Substitutions in a minibinder against a CoxG family protein

The target is a CoxG family protein from Actinomycetes.

Target sequence: MTAFTASREAHAVVDAPREAIWAVLTDPPRLASLVPFLRTIEAVDEHHWRWEMSGLKVAGLDIAPTFTERMELTPPERLEFHHEPPAGVTERAGVTGWYELTALEPAADGTERTALATGLDITVELPLPGLARRTVETTMRGVIAQMGDRFAANLLRELGLPPGSAA

Starting binder sequence: DKKLLIILLQAALDFAELNDIDIDVSFDEDEEKFDFKLTGKNKDIAREMFNEIVDIGKELGLSFSEIKKILQKMIDKYKSR

This is the structural model for those sequences.
């Protein structure tokens, strides 16, 4: 088993109040419906969410990781998370990351706007030798970017907003 | 080690598909070299990936002919998608 890591950062301005975005990001069933290749998110206790992925493949390998994240919420502006599996459980994937929401001055027409920023470090263990690292991690970054773009589009639609503001 | 080469090529082709990359390859039999002609988003990154994978194939002991056969088959399949 070799650990492969990819990182992603993104930011956008969303034409919605900060609280509306926060409500989506912190509602596990609602969030799960917006993330590609995600089957469920279950809040297993006050601080831990268990993520069950399905159908995610890299290099022809079927990756359906279940991973448990410790969630640290500062409503309505910041959520942070890191991989923290249950005691005695080995999980082959995990994420360390954050989302940050900053209320902006409304647009000229009174539209509320929020600056959304995120950073994610994703690690997956695969049965591949270390010489595969650069190729696999480059493809992982591509997959993660596509998932992020689809999530951004889904989030805008969930908020009743037009597509195309994500970068 | 054909299996590992195929896995790495599939990862690079997954990357190419994500970026709408069109791929053609030509072969220099005398110098035993591969020339990847790419168009699309992030094509320079993809070119580096394919060149590295060929180098890995050679390091694994595969001949130019073996790598050529595998690469041609997989790129032909990709182009017909």
């Amino acid at each position: 088993m070799t650990a492969f890591t990819a990182s992603r950062e993104a930011h956008a301005v969303v034409d919605a109040p900060r609280e509306a975005i926060w409500a989506v990001l912190t509602d596990p069933p609602r969030l799960a419906s917006l993330v590609p290749f995600l089957r469920t998110i279950e809040a297993v206790d006050e601080h831990h969410w268990r993520w069950e992925m399905s159908g995610l493949k890299v290099a022809g390998l079927d990756i359906a990781p279940t991973f448990t994240e410790r969630m640290e919420l500062t409503p309505p502006e910041r959520l942070e998370f890191h991989h923290e599996p249950p005691a005695g459980v080995t999980e082959r994937a995990g994420v360390t990351g954050w989302y940050e929401l900053t209320a902006l001055e409304p647009a000229a027409d009174g539209t509320e706007r929020t600056a959304l920023a995120t950073g994610l470090d994703i690690t997956v263990e695969l049965p591949l030798p270390g010489l595969a690292r650069r190729t696999v991690e480059t493809t992982m970054r591509g997959v993660i970017a596509q998932m992020g773009d689809r999530f951004a589009a889904n989030l805008l639609r969930e908020l009743g907003l037009p597509p195309g503001s994500a970068a | 080690d054909k299996k590992l080469l195929i896995i790495l090529l599939q990862a690079a082709l997954d990357f190419a598909e994500l970026n709408d990359i069109d791929i053609d390859v030509s072969f220099d039999e005398d110098e035993e070299k591969f020339d990847f002609k790419l168009t699309g988003k992030n094509k320079d990154i993809a070119r580096e990936m394919f060149n590295e994978i060929v180098d890995i194939g050679k390091e694994l002991g595969l001949s130019f002919s073996e790598i050529k056969k595998i690469l041609q088959k997989m790129i032909d399949k990709y182009k017909s998608r």

All structures and binding outcomes here are computational estimates, and none has been measured.

What does L4I/L60F do to the starting binder? Computed binding falls sharply relative to the reference, meaning the best design so far. Binder L4 lies against target P129 and L131, but isoleucine reaches only P129. F60 contacts L131 more fully than L60 did, evidently without compensating. The starting design remains the reference.

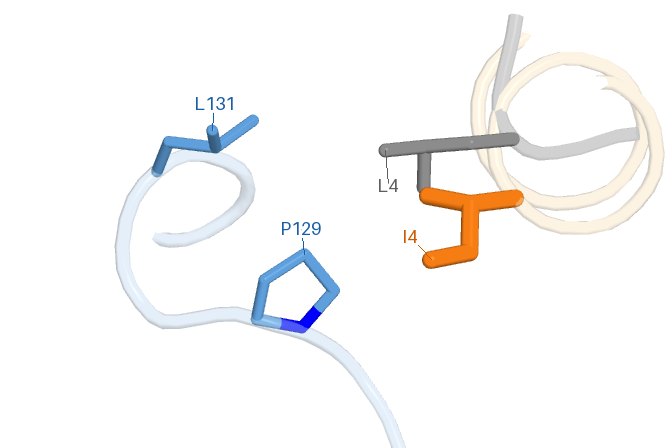
L4I beside target P129 and L131, with the old side chain gray, the new one orange and target residues blue. Each close-up shows one of several predicted models, with close polar atoms joined by dashes; the discussion ignores those that don't recur across predictions.

How does L4Q/F15Y fare? It is predicted to be strongly deleterious. Q4 also loses target L131, while Y15 rests on target T138 as F15 did. Both substitutions add polarity to the binder's first helix, which may weaken its hydrophobic packing.

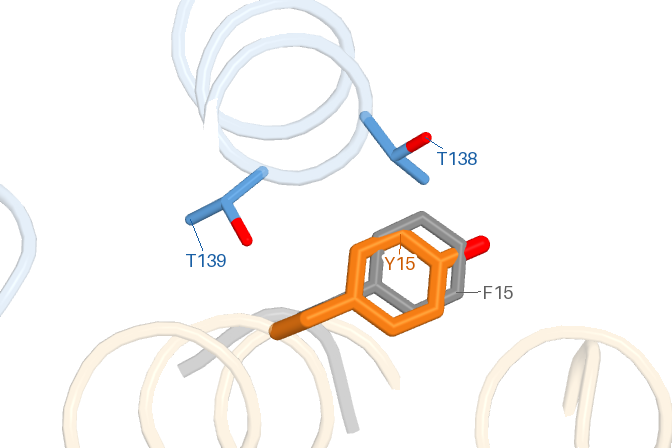
F15Y with target T138 and T139.

What about Q10D/E52N? This variant is predicted to impair binding severely, and its position on the target is uncertain. In the reference, binder Q10 touches target A59 and binder E52 forms a salt bridge with target R134. Both side chains become shorter, but their effects cannot be separated.

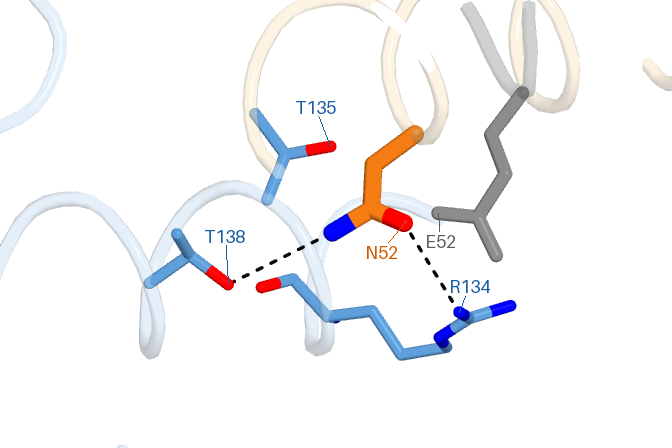
E52N with target R134, T135 and T138.

What happens with L4F/L18I? Computed binding drops steeply, and no reliable complex emerges. Binder L18 normally sits against target G142, V143 and Q146. Isoleucine branches closer to the backbone and phenylalanine is bulkier, so either could fit poorly in a leucine's place.

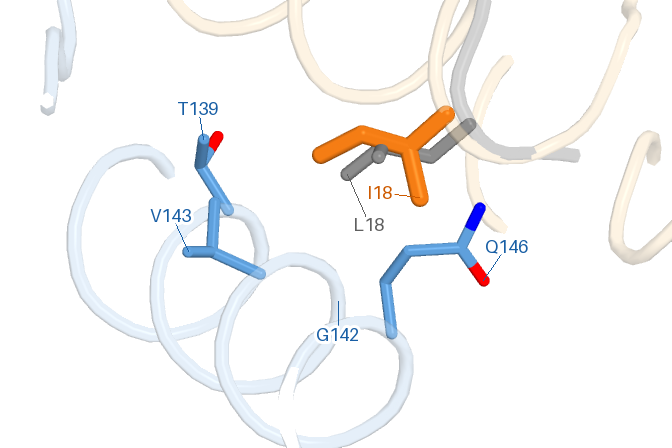
L18I with target T139, G142, V143 and Q146.

And Q10E/L18A? The pair is predicted to be very harmful. Neither new residue holds a lasting contact, and the binder's hydrogen bonds from A11 to target T139 and from D14 to the backbone of target A59 disappear. Alanine is probably too small to replace L18's packing.

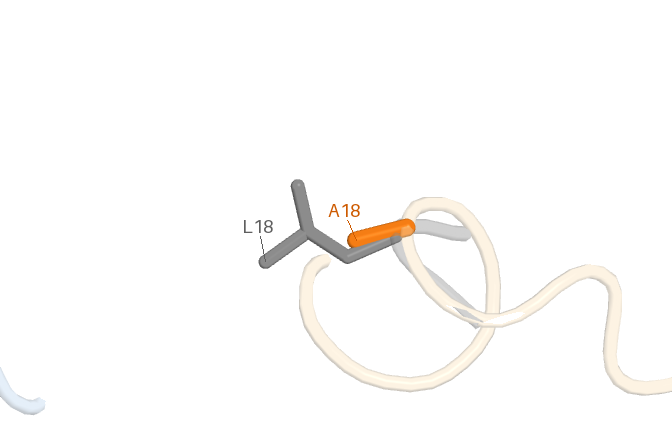
L18A, with the old binder overlaid on the new pose and no target residue near enough to draw.

How does A11N/L18F compare? It is predicted to destabilize the complex greatly. N11 hydrogen-bonds to target T139 and the A59 backbone, while F18 leaves target G142 and V143 to lie against F37, Q146 and R150. Binder Q10 and D14 lose their hold on A59, so the new contacts may come at the expense of more useful ones.

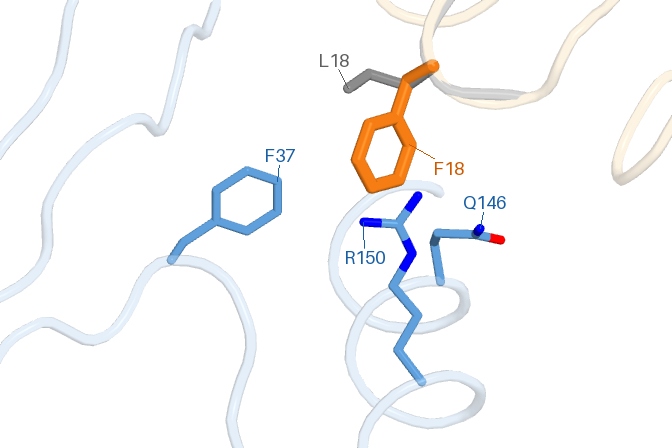
L18F with target F37, Q146 and R150, the old binder overlaid on the new pose.

What is the effect of L18K/E52R? Computed binding goes far down, with no dependable placement of the binder. Lysine would bring charge to the partly nonpolar site around target V143, and arginine would face target R134 with a like charge. Either could be costly.

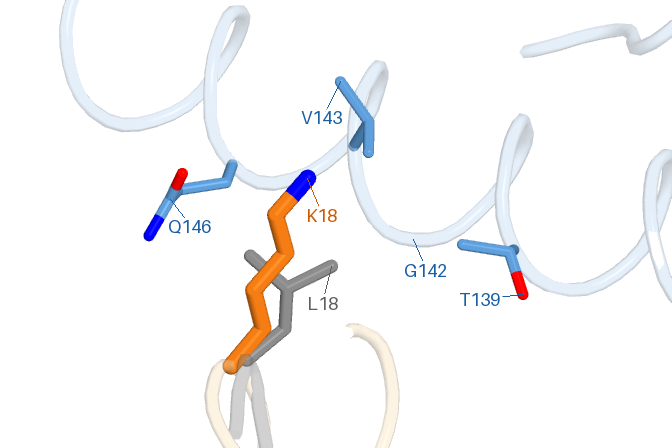
L18K overlaid on the reference pose, with target T139, G142, V143 and Q146.

Where does F15W/I45M lead? A large loss of binding is predicted, and the arrangement of the complex is again uncertain. In the reference, binder F15 rests on target T138, which binder I45 only grazes. Tryptophan may be too large here, though the methionine could also contribute.

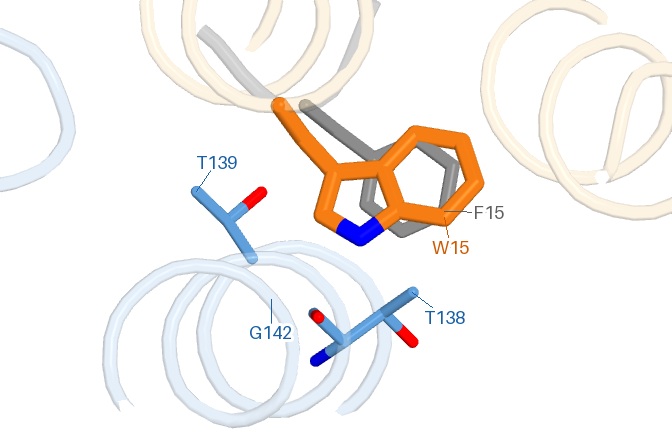
F15W overlaid on the reference pose, with target T138, T139 and G142.

What does A11N/L18Q do? It is predicted to be highly deleterious, and the binder shifts. N11 again hydrogen-bonds to target A59 and T139, while binder D14 again loses its bond to A59, suggesting competition for that backbone. Q18 merely brushes target Q146, giving up leucine's packing.

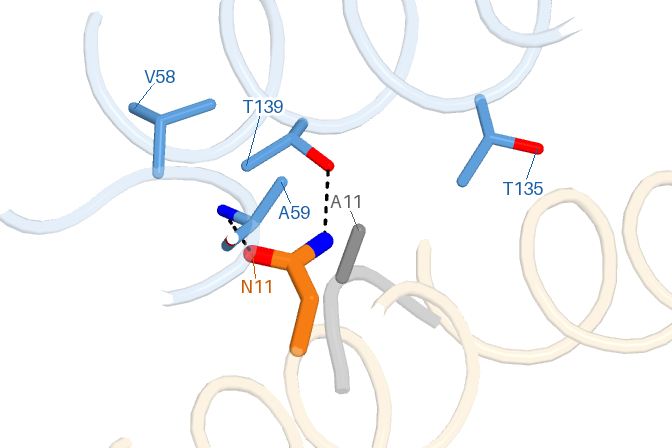
A11N with target V58, A59, T135 and T139.

How about K3E/M49I? This variant is predicted to impair binding heavily. Binder position 3 has no persistent target contact with either side chain. In the second helix, I49 touches target T138 and T139, whereas M49 touched T135 and T138. Binder L8 loses T135 and A11 loses its bond to T139, but other contacts form, leaving the size of the loss unexplained.

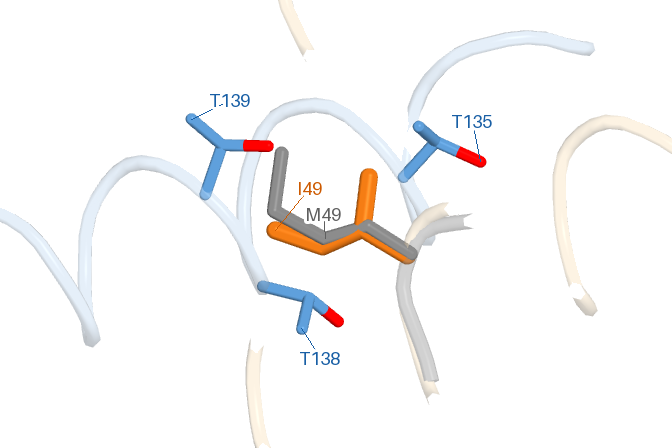
M49I with target T135, T138 and T139, the old binder overlaid on the new pose.

What follows from L4I/A11E? Computed binding declines sharply, and the binder cannot be placed with confidence. Glutamate would put a charge beside target V58, A59 and T139, where burying it is probably costly. L4I has already appeared in a poorly performing variant, so it may share the blame.

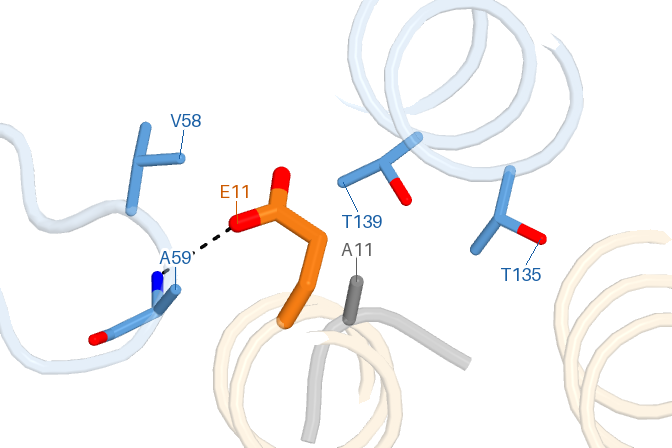
A11E with target V58, A59, T135 and T139.

What does F15Y/I56W change? It is predicted to be harmful, though less so than the preceding variants. Y15 keeps the contact with target T138, and W56 lies on target L131 as I56 did. These unchanged partners offer no clear explanation.

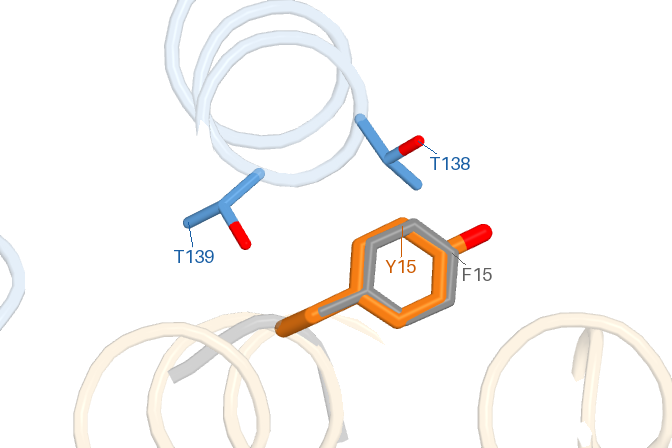
F15Y with target T138 and T139.

How does A11M/M49I perform? It is predicted to be beneficial and becomes the reference. Where A11 offered a backbone hydrogen bond to target T139, M11 packs against target A59, T135, V136 and T139. I49 again settles on target T138 and T139. Binder D14 adds contact with target K57 and a hydrogen bond to the G60 backbone, and binder F15 reaches target V143. Since M49I fared badly alongside K3E, methionine filling the space between the target's loop and helix is a plausible source of the gain, although neither substitution is tested alone.

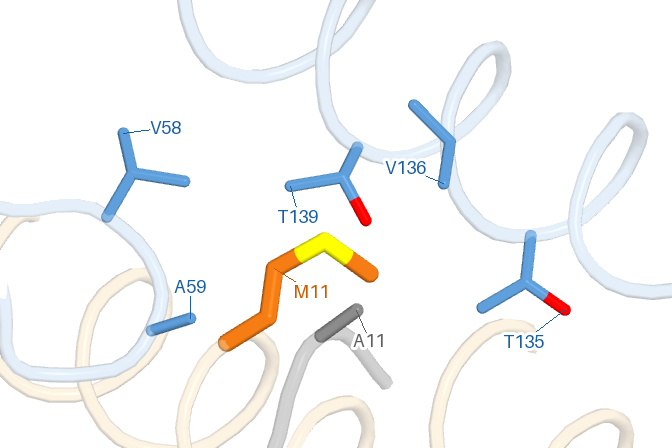
A11M with target V58, A59, T135, V136 and T139.

What does Q10D/I45L do to this reference? Computed binding goes down steeply. D10 gives up target A59 and scarcely reaches G60, while binder D14 loses its bond to the A59 backbone. L45 contacts target T138, whereas I45 lay on G142. A looser grip on the target loop may contribute.

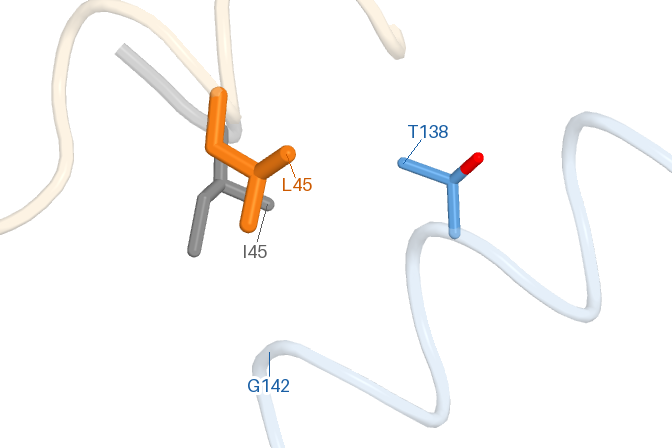
I45L with target T138 and G142.

And F15T/E17K? The complex is predicted to be strongly destabilized. Binder F15 spans target T139, G142 and V143, but the smaller threonine retains only G142. Reversing the charge at binder E17 removes its salt bridge with target K57. Both losses probably matter.

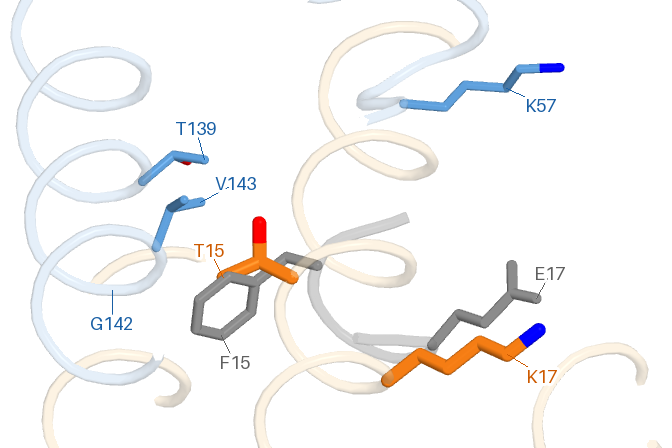
F15T/E17K with target K57, T139, G142 and V143.

What comes of M11L/E52V? It is predicted to be very deleterious. L11 keeps target V136 and T139 and touches V58, but loses A59 and T135, perhaps because a branched chain fits this space less well. V52 still lies against target R134 and T135 but cannot form the salt bridge or a side-chain hydrogen bond.

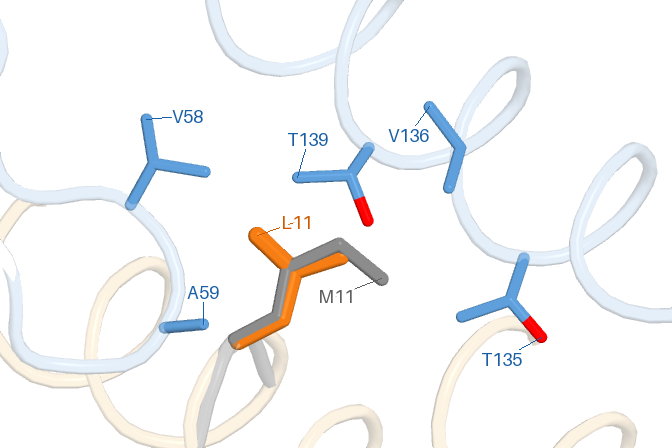
M11L with target V58, A59, T135, V136 and T139.

How does N42Y/E52N turn out? It is predicted to improve binding and becomes the reference. In the binder's loop, N42 hardly reaches target Q146, whereas Y42 packs against target A145 and Q146 and hydrogen-bonds to D149. N52 replaces the salt bridge to target R134 with a hydrogen bond and keeps the packing on R134 and T135. Binder N19 also gains a hydrogen bond to target Q146, and binder E48 a salt bridge with target R141. Tyrosine may help by extending the interface, but the credit belongs to the pair.

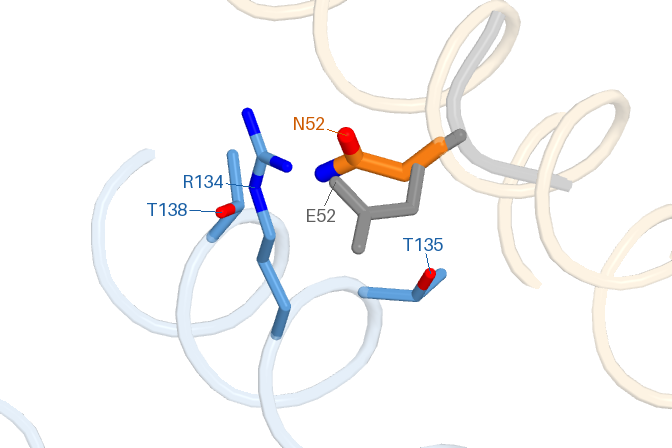
E52N with target R134, T135 and T138.

What happens with M11P/F15W? Computed binding falls a long way. P11 makes none of methionine's contacts, and proline probably distorts the helix. W15 keeps target G142 and V143 and hydrogen-bonds to Q146, but leaves T139. Binder D14 loses target K57, A59 and G60. The reference stands.

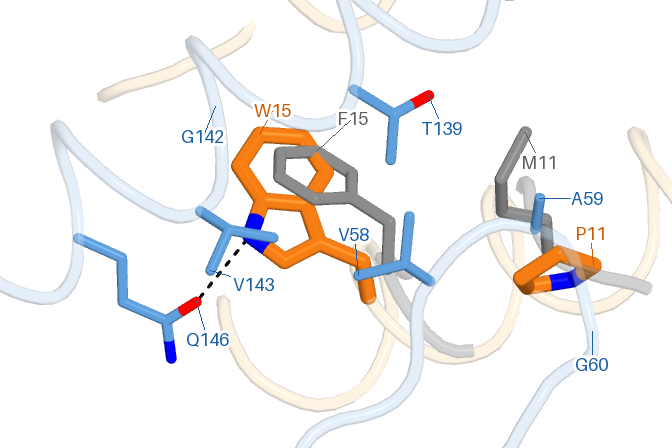
M11P/F15W with target V58, A59, G60, T139, G142, V143 and Q146.

Which design is best overall? It carries A11M/N42Y/M49I/E52N and is predicted to bind far better than the start, with a confidently modelled interface.

Final binder sequence: DKKLLIILLQMALDFAELNDIDIDVSFDEDEEKFDFKLTGKYKDIAREIFNNIVDIGKELGLSFSEIKKILQKMIDKYKSR

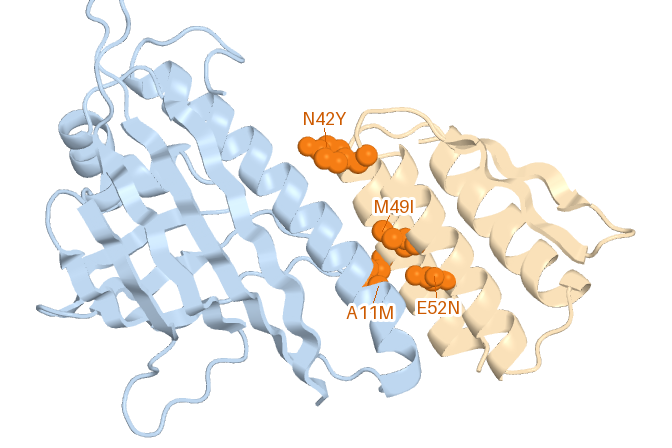
The final complex, with the target pale blue, the binder pale orange and side chains that differ from the start as orange spheres.

What does this target want from a binder? The predictions favor hydrophobic packing along the target helix from L131 to Q146, together with a hold on its K57 to G60 loop. On the binder's first helix, that means flexible methionine at 11 between the target's loop and helix, phenylalanine at 15 over target G142 and V143, and leucines at 4, 8 and 18. Binder Q10 rests on the target loop, while D14 hydrogen-bonds to its backbone. On the second helix, isoleucines at 45, 49, 53 and 56 continue the nonpolar face.

Around that face, the predictions favor polar partners: binder N52 for target R134, E48 for target R141, N19 for target Q146, and K41 and Y42 for target D149. They disfavor variants with polar residues, leucine or proline at binder position 11, an acid at 10, a positive charge facing target R134 or K57, or any of the replacements tried for binder L4, F15 and L18. Because every substitution is tested in a pair, these preferences for single positions remain inferences.